Designing a nanobody against a Prevotellaceae ribosomal subunit interface protein

A phenylalanine near the start of the target chain marked the site, on a strand running beside a helix. The target was a ribosomal subunit interface protein from Prevotellaceae, possibly just one domain of it, and the binder was a nanobody. All structures and outcomes here came from computer prediction, and real binding may differ.

Target sequence: MEFKLKTNKFTATDKLVAYVEKKVAKLEKHDAVQRVELTLEVVKPETSKNKEARLNVVVAGRTIHAEKIADTFEEAVDLCVDVARRELAENKENHS

Starting nanobody: EVQLVESGGGLVQAGGSLRLSCVASGIGEITFSRAWYRQPPGNERDWVATIGLGKTKYADSVKGRFTVSRDNAKNTLYLQMNSLEPEDTATYYCWDKFDKIWGQGTLVTVSS

Computed backbone of the complex, before any changes:
């Protein structure tokens, strides 16, 4: 599983990057996952609940997408990873 | 698109140490899947080490002597090379596995 983190309009701290690395690593348990791209962005920087995470999980022939906004990037990442893990575990698509 | 620049190569005596750096350009991009390769004079490019999510792997020929690490704040990959041998003489390349991009290489020469 290959992983890239993109950060838009802010600089990620070492603590945030370590958190992201740990959470995204949970997806590596799924053999179907080929590539993961996570984009973090501060949207509307003068407002609350302005931390957006966009997650793309590439599997054979398709991409799982999750997009969440929260008060912290850690929460937004958690929500995105939870969506992706549920979709991977449920495996309701008949693609192989 | 990320761009990779290696540095830190040079001439070193056998038994010595050297640290190579690979700086990745690209504001706000951190690629976790990177590797070091080396090309000895007149030979093919050989795999040296890989760093991914929370794990590292090494070629048997360098295991215990080389250590790969990453500084995410500087978007920099390091290769710490200890107990260097003349057989370690090569051009060392940084590889971004996600974007499939090579650096320009940095020459390491180990003299006896």
């Amino acid at each position: 599983m290959e992983f890239k983190l993109k950060t838009n309009k802010f600089t990620a701290t070492d603590k945030l990057v370590a958190y992201v690395e740990k959470k995204v690593a949970k997806l590596e348990k799924h053999d179907a996952v080929q590539r993961v791209e996570l984009t973090l962005e501060v949207v509307k920087p003068e407002t609350s609940k302005n931390k957006e995470a966009r997650l793309n999980v590439v599997v054979a022939g398709r991409t799982i997408h999750a997009e969440k906004i929260a008060d912290t990037f850690e929460e937004a990442v958690d929500l995105c990873v939870d969506v992706a893990r549920r979709e991977l575990a449920e495996n309701k698509e008949n693609h192989s | 698109e990320v761009q990779l620049v290696e540095s830190g190569g040079g001439l070193v005596q056998a038994g010595g140490s050297l640290r190579l750096s690979c700086v990745a350009s690209g504001i706000g991009e951190i690629t976790f899947s990177r590797a070091w390769y080396r090309q000895p004079p007149g030979n093919e490019r050989d795999w040296v080490a890989t760093i991914g999510l929370g794990k590292t792997k090494y070629a048997d020929s360098v295991k215990g002597r080389f250590t790969v690490s990453r500084d995410n704040a500087k978007n920099t990959l390091y290769l710490q090379m200890n107990s260097l041998e003349p057989e370690d003489t090569a051009t060392y390349y940084c590889w971004d596995k996600f974007d499939k991009i090579w650096g320009q290489g940095t020459l390491v020469t180990v003299s006896s």

Numbering runs sequentially along each chain, rather than by an antibody scheme. At the start, the binder's CDR1 loop lay along the target strand, with backbone hydrogen bonds from G28, I30 and F32 to target T7, L5 and F3. CDR2 met the helix at target E21 and A25, and CDR3 reached target K4 and R35. Each variant was built on the best design so far, called the template.

The first variant carried F98→E in CDR3. F98 had packed against target E2, F3, K4 and R35, and its backbone had hydrogen-bonded to R35. Predicted affinity fell far below the template's, and the edit was dropped. No reliable binding pose emerged. Glutamate might seem suited to the nearby lysine and arginine, but it probably could not replace a broad ring lying against their long side chains.

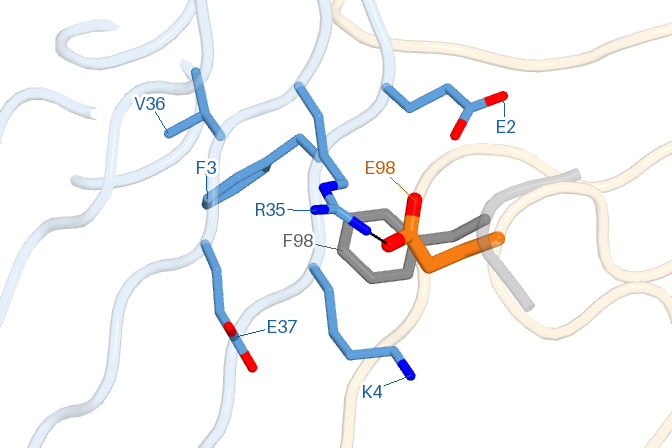
F98→E with target E2, F3, K4 and R35, showing the old side chain in gray, the new one in orange and the target in blue. Dashes in these pictures mark polar contacts in a single prediction; the text counts only contacts that most of the models share.

The next variant combined S33→Y, K55→V and F98→D. S33 had touched target E2 and hydrogen-bonded to the F3 backbone, K55 had no steady contact, and F98 lay across the strand. The computed verdict was unfavorable, so the template stayed. Y33 reached target M1 and E28, but D98 no longer touched K4 or R35, and binder F32 lost its backbone bond to F3. Those losses may have outweighed the gains, though no single edit could be blamed.

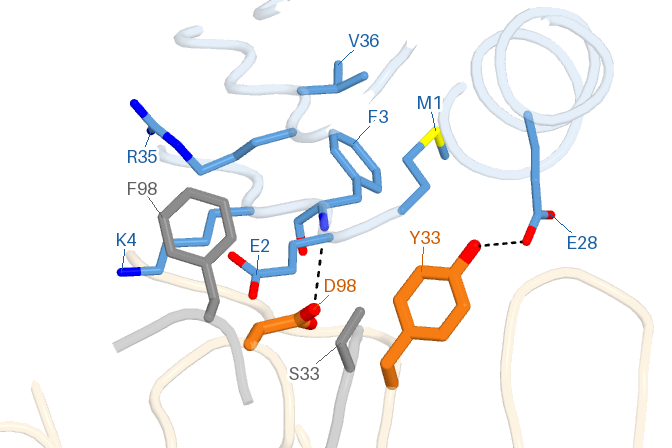
F98→D and S33→Y with target M1, E2, F3, K4, E28 and R35.

F32→S changed a CDR1 residue that had bonded to the target F3 backbone and packed against F3, V17 and E21. The model expected essentially unaltered binding, and the edit was not kept. S32 touched only target K4, while binder N72 gained a hydrogen bond to target D14. Whether that offset the lost ring was unclear.

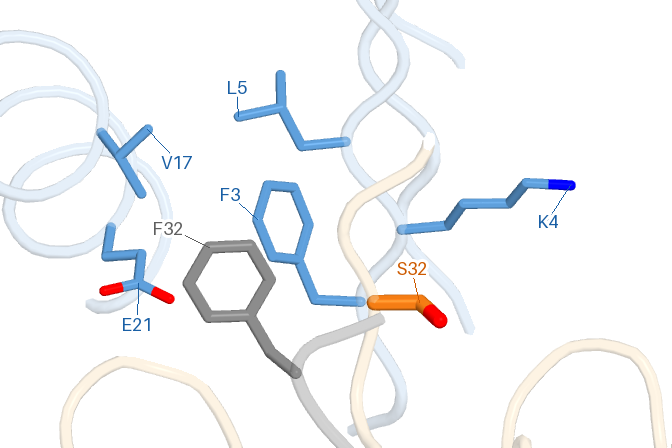
F32→S with target F3, K4, L5, V17 and E21.

I30→D altered the CDR1 residue that had paired with the backbone of target L5 and packed against it. With this edit, the nanobody was predicted to bind far worse, and it was discarded. The model could not settle on a pose, plausibly because burying a charge against leucine is costly.

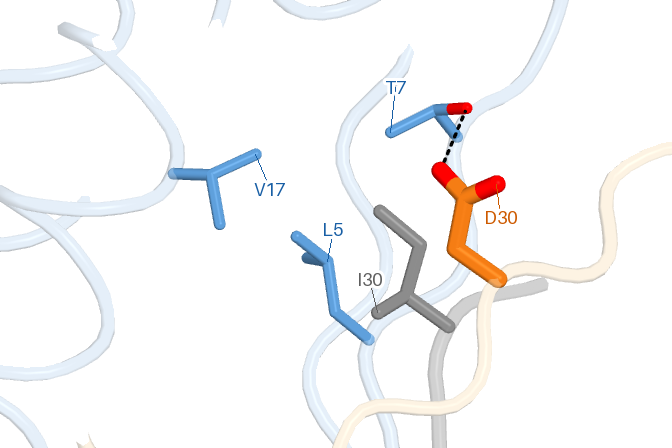
I30→D with target L5, T7 and V17.

F32→L again replaced the ring lying against target F3, V17 and E21. The predicted outlook was negative, and the template stood. L32 kept those neighbors and added target L5, but the backbone bond to F3 disappeared, as did binder I30's packing on L5. Serine had lost the same bond without penalty, so that loss alone did not explain the result.

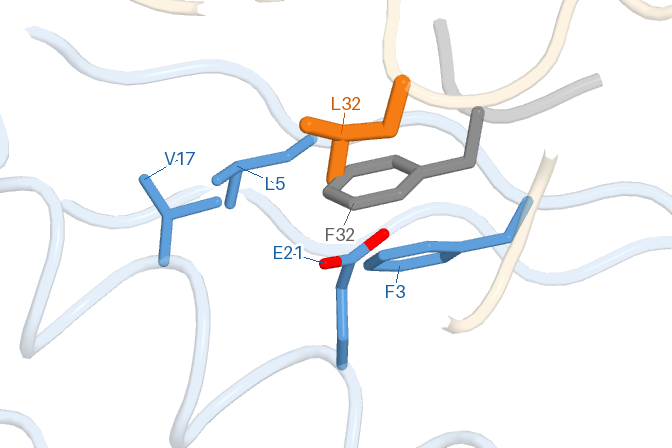
F32→L with target F3, L5, V17 and E21.

K97→I changed a CDR3 lysine that had only grazed target E2. In predicted binding, the advantage went to the template, which was retained. I97 packed against E2, but a nonpolar side chain may have been a poorer neighbor for that acid than a positive one.

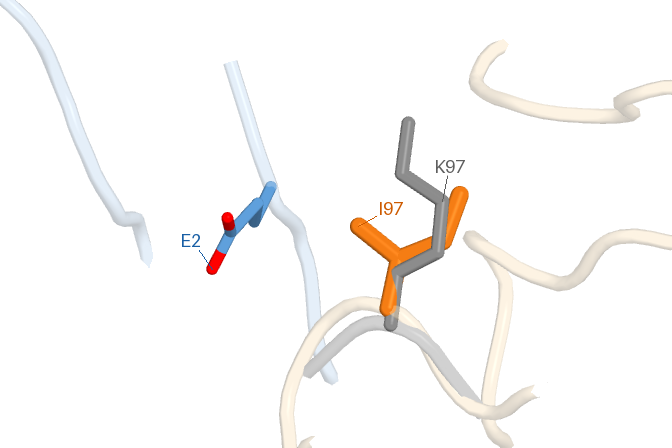
K97→I with target E2.

F98→V put a small branched side chain where the ring had covered target E2, F3, K4 and R35. Predicted affinity declined steeply, and the edit was set aside. No dependable pose was found. Being hydrophobic was apparently not enough here, and reach or flatness probably mattered too.

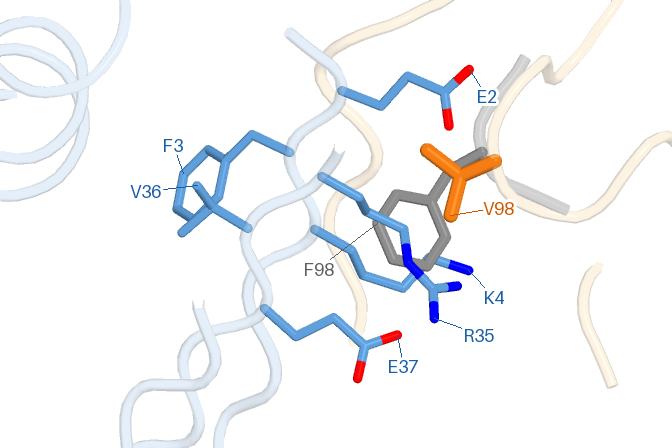
F98→V with target E2, F3, K4 and R35.

E29→P replaced a CDR1 glutamate that had formed a salt bridge with target K4 and packed against K6. The modelled verdict went against it, leaving the template in place. P29 merely brushed target K4, L5 and K6, although binder K97 gained a salt bridge to E2. Losing the K4 charge pair was a likely cost, and proline may also have strained the paired backbone.

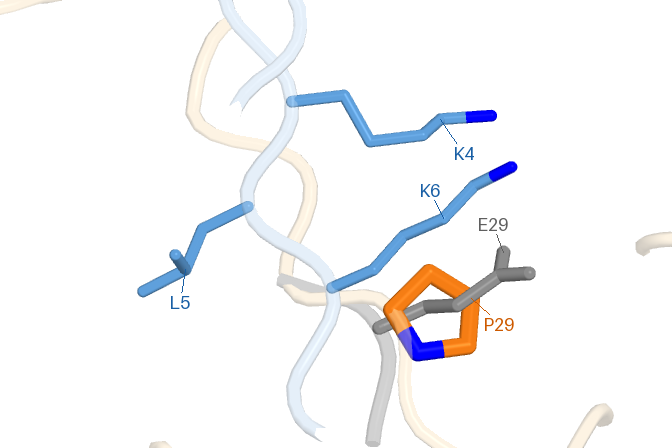
E29→P with target K4, L5 and K6.

K100→R changed a CDR3 residue with no steady target contact. The model expected improved binding, and this variant became the template. R100 sat near target R35, a pairing of like charges that would not explain a gain. Binder T31 newly packed against target K4, so the benefit may have come indirectly, through a shift in the loops.

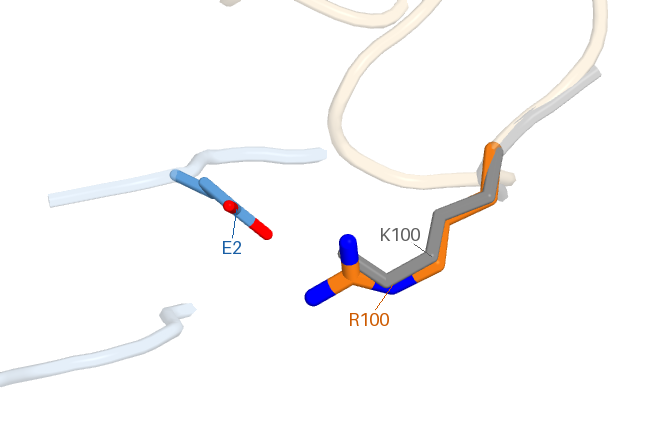
K100→R with target E2.

I30→L, F32→L and F98→Y came together. In the template, I30 had packed against target L5 and V17, F32 against F3, L5, V17 and E21, and F98 across E2, F3, K4 and R35. The variant was predicted to bind worse and was not adopted. Y98 kept its packing and hydrogen-bonded to target E37, but L30 lost V17 and L32 lacked the backbone bond to F3. F32→L had already been unfavorable alone, so tyrosine at 98 could not be judged separately.

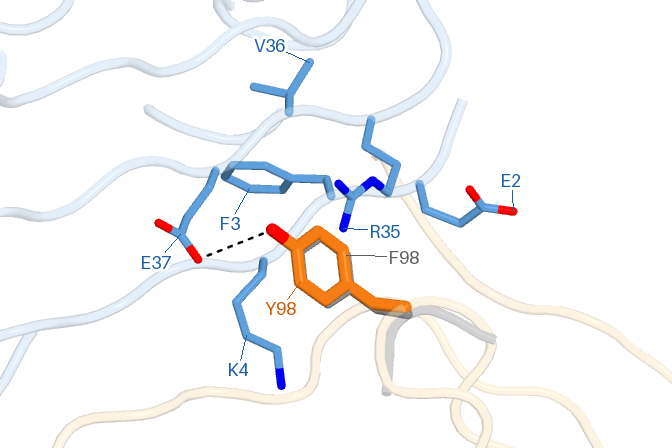
F98→Y with target E2, F3, K4, R35 and E37.

Another variant joined E29→S, I30→T and F98→H, replacing the salt bridge to target K4, the packing on L5 and V17, and the ring against R35. The computed outlook was strongly negative, and all three were dropped. No trustworthy pose remained. Weakening several contacts together probably removed too much support.

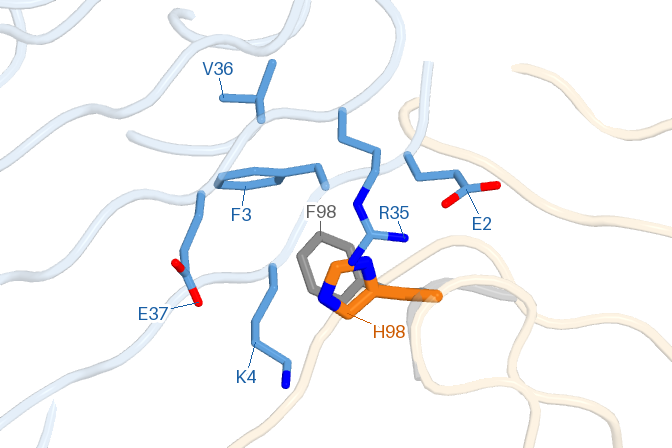
F98→H, laid onto the template's pose, with target E2, F3, K4 and R35.

K97→S shortened the lysine, which now packed against target E2. The predicted comparison favored the template, so lysine stayed. S97 hydrogen-bonded to E2, while binder F32 lost its packing on target L5. Together with isoleucine, this suggested that a neutral residue served less well beside E2.

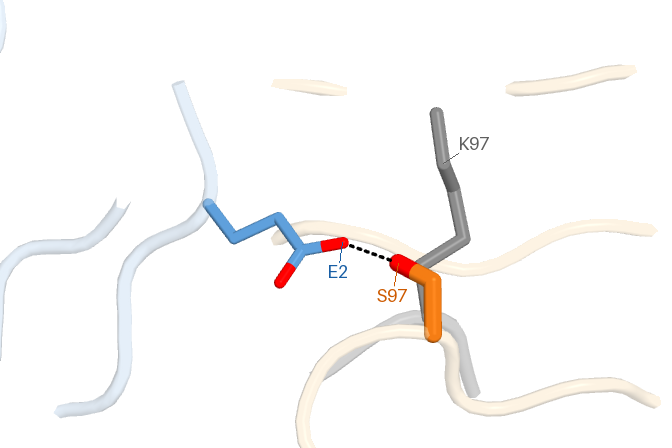
K97→S with target E2.

T31→V, F32→Y and D99→N were then combined. T31 had packed against target K4, D99 had formed a salt bridge with it, and F32 had lain against F3, L5, V17 and E21. Predicted affinity improved, and all three edits entered the template. V31 still packed against K4, and N99 hydrogen-bonded to it. Y32 kept the backbone bond to F3 and added a hydrogen bond to E21, which lost its salt bridge with binder R70. The hydroxyl was a plausible contributor, but this variant could not separate the edits.

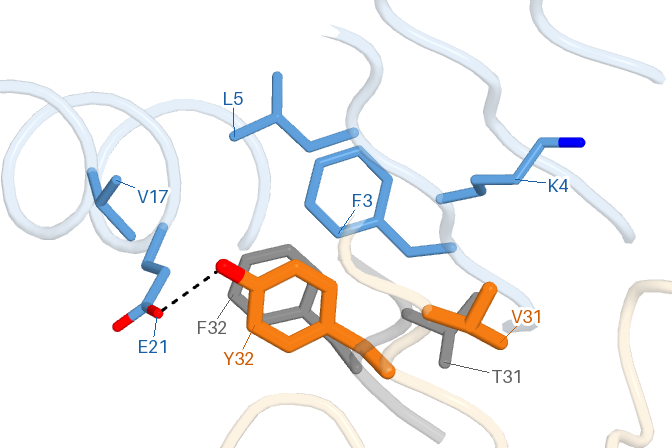
F32→Y and T31→V with target F3, K4, L5, V17 and E21.

Y32→F removed just that hydroxyl from the residue hydrogen-bonded to target E21. The computed verdict was strongly unfavorable, and tyrosine was retained. F32 still paired with target F3, and binder R70 regained its salt bridge to E21, but the ring's hydrogen bond was gone. This isolated the hydroxyl as important alongside V31 and N99, probably because it gave E21 a polar partner while the ring packed on F3.

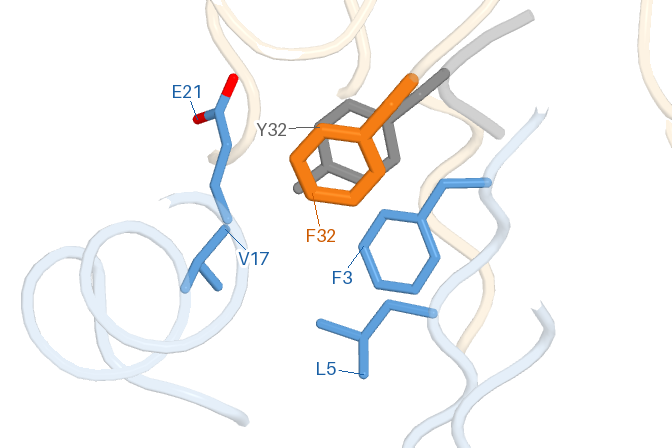
Y32→F with target F3, L5, V17 and E21.

V31→L, K97→R and F98→M changed the residues packed against target K4, against E2, and across E2, F3, K4 and R35, respectively. The model expected greatly diminished binding, and the template held. L31 still touched K4, R97 formed a salt bridge with E2, and M98 kept the ring's neighbors and added E37, though it lost the backbone bond to R35. These contacts hardly explained so large a drop. Losing the rigid ring was one possibility.

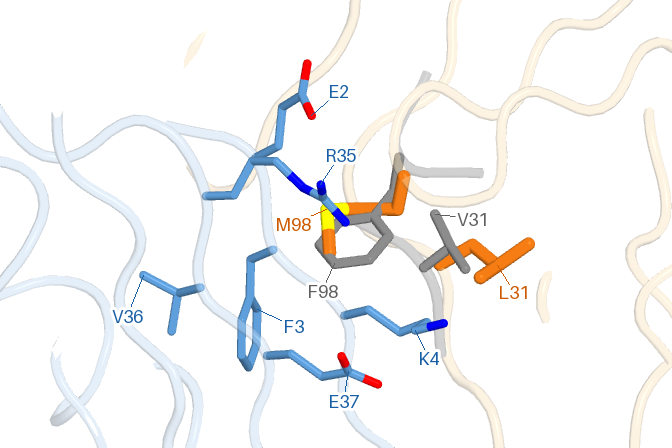
F98→M and V31→L with target E2, F3, K4, R35 and E37.

V31→S, T56→I and N99→D followed. V31 had packed against target K4, N99 had hydrogen-bonded to it, and T56 in CDR2 had no steady contact. The variant was predicted to bind about equally well and was not carried forward. S31 only skimmed target F3 and K4, I56 stayed clear, and D99 restored the salt bridge. Either these positions were tolerant or the changes offset one another.

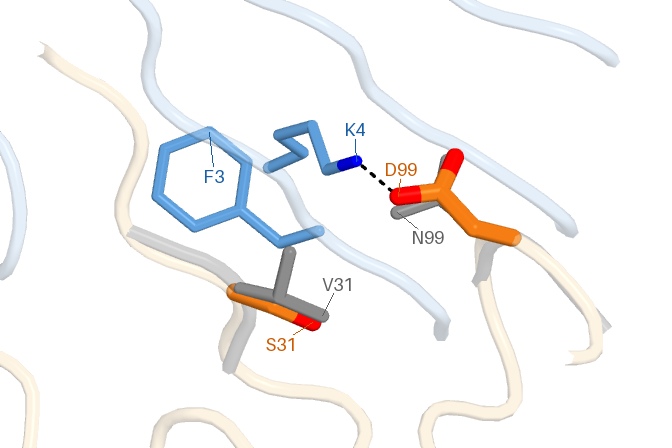
V31→S and N99→D with target F3 and K4.

G54→R added a side chain at a CDR2 position that had no steady target contact in the template. The predicted outlook was positive, and the variant became the template. R54 packed against target A25, probably covering more of the helix. Target E21 and E28 lay nearby and may have suited its charge, but no salt bridge appeared.

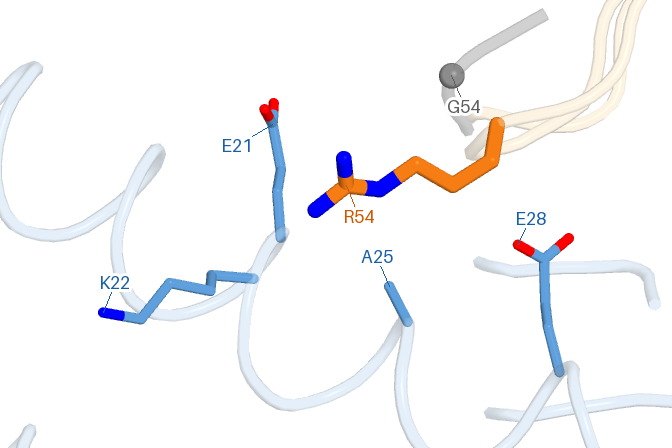
G54→R with target E21, K22, A25 and E28.

That variant was the best overall, carrying T31→V, F32→Y, G54→R, D99→N and K100→R. It had a confidently modelled interface and was predicted to bind far better than the starting design.

Final nanobody: EVQLVESGGGLVQAGGSLRLSCVASGIGEIVYSRAWYRQPPGNERDWVATIGLRKTKYADSVKGRFTVSRDNAKNTLYLQMNSLEPEDTATYYCWDKFNRIWGQGTLVTVSS

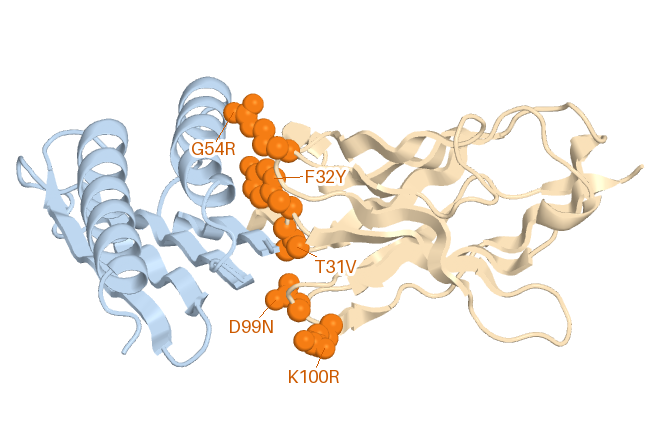
The final complex, with the target in pale blue, the binder in pale orange and the side chains that differ from the start as orange spheres.

For this target, the predictions favored a binder whose CDR1 backbone paired with target F3, L5 and T7. They favored isoleucine at binder position 30 against target L5 and V17, tyrosine at 32 to pack on F3 and hydrogen-bond to E21, and phenylalanine at 98 across E2, F3, K4 and R35. Around that core, they preferred glutamate at 29 beside target K4, lysine at 97 beside E2, arginine at 54 against A25 and, for unclear reasons, arginine at 100. Binder positions 31 and 99 seemed more flexible.

The predictions argued against acidic or small residues at binder position 98, an acid at 30, proline at 29, leucine at 32 and neutral replacements at 97. They also warned against judging an edit by its new contacts alone, since several variants gained hydrogen bonds or salt bridges and were still expected to bind worse.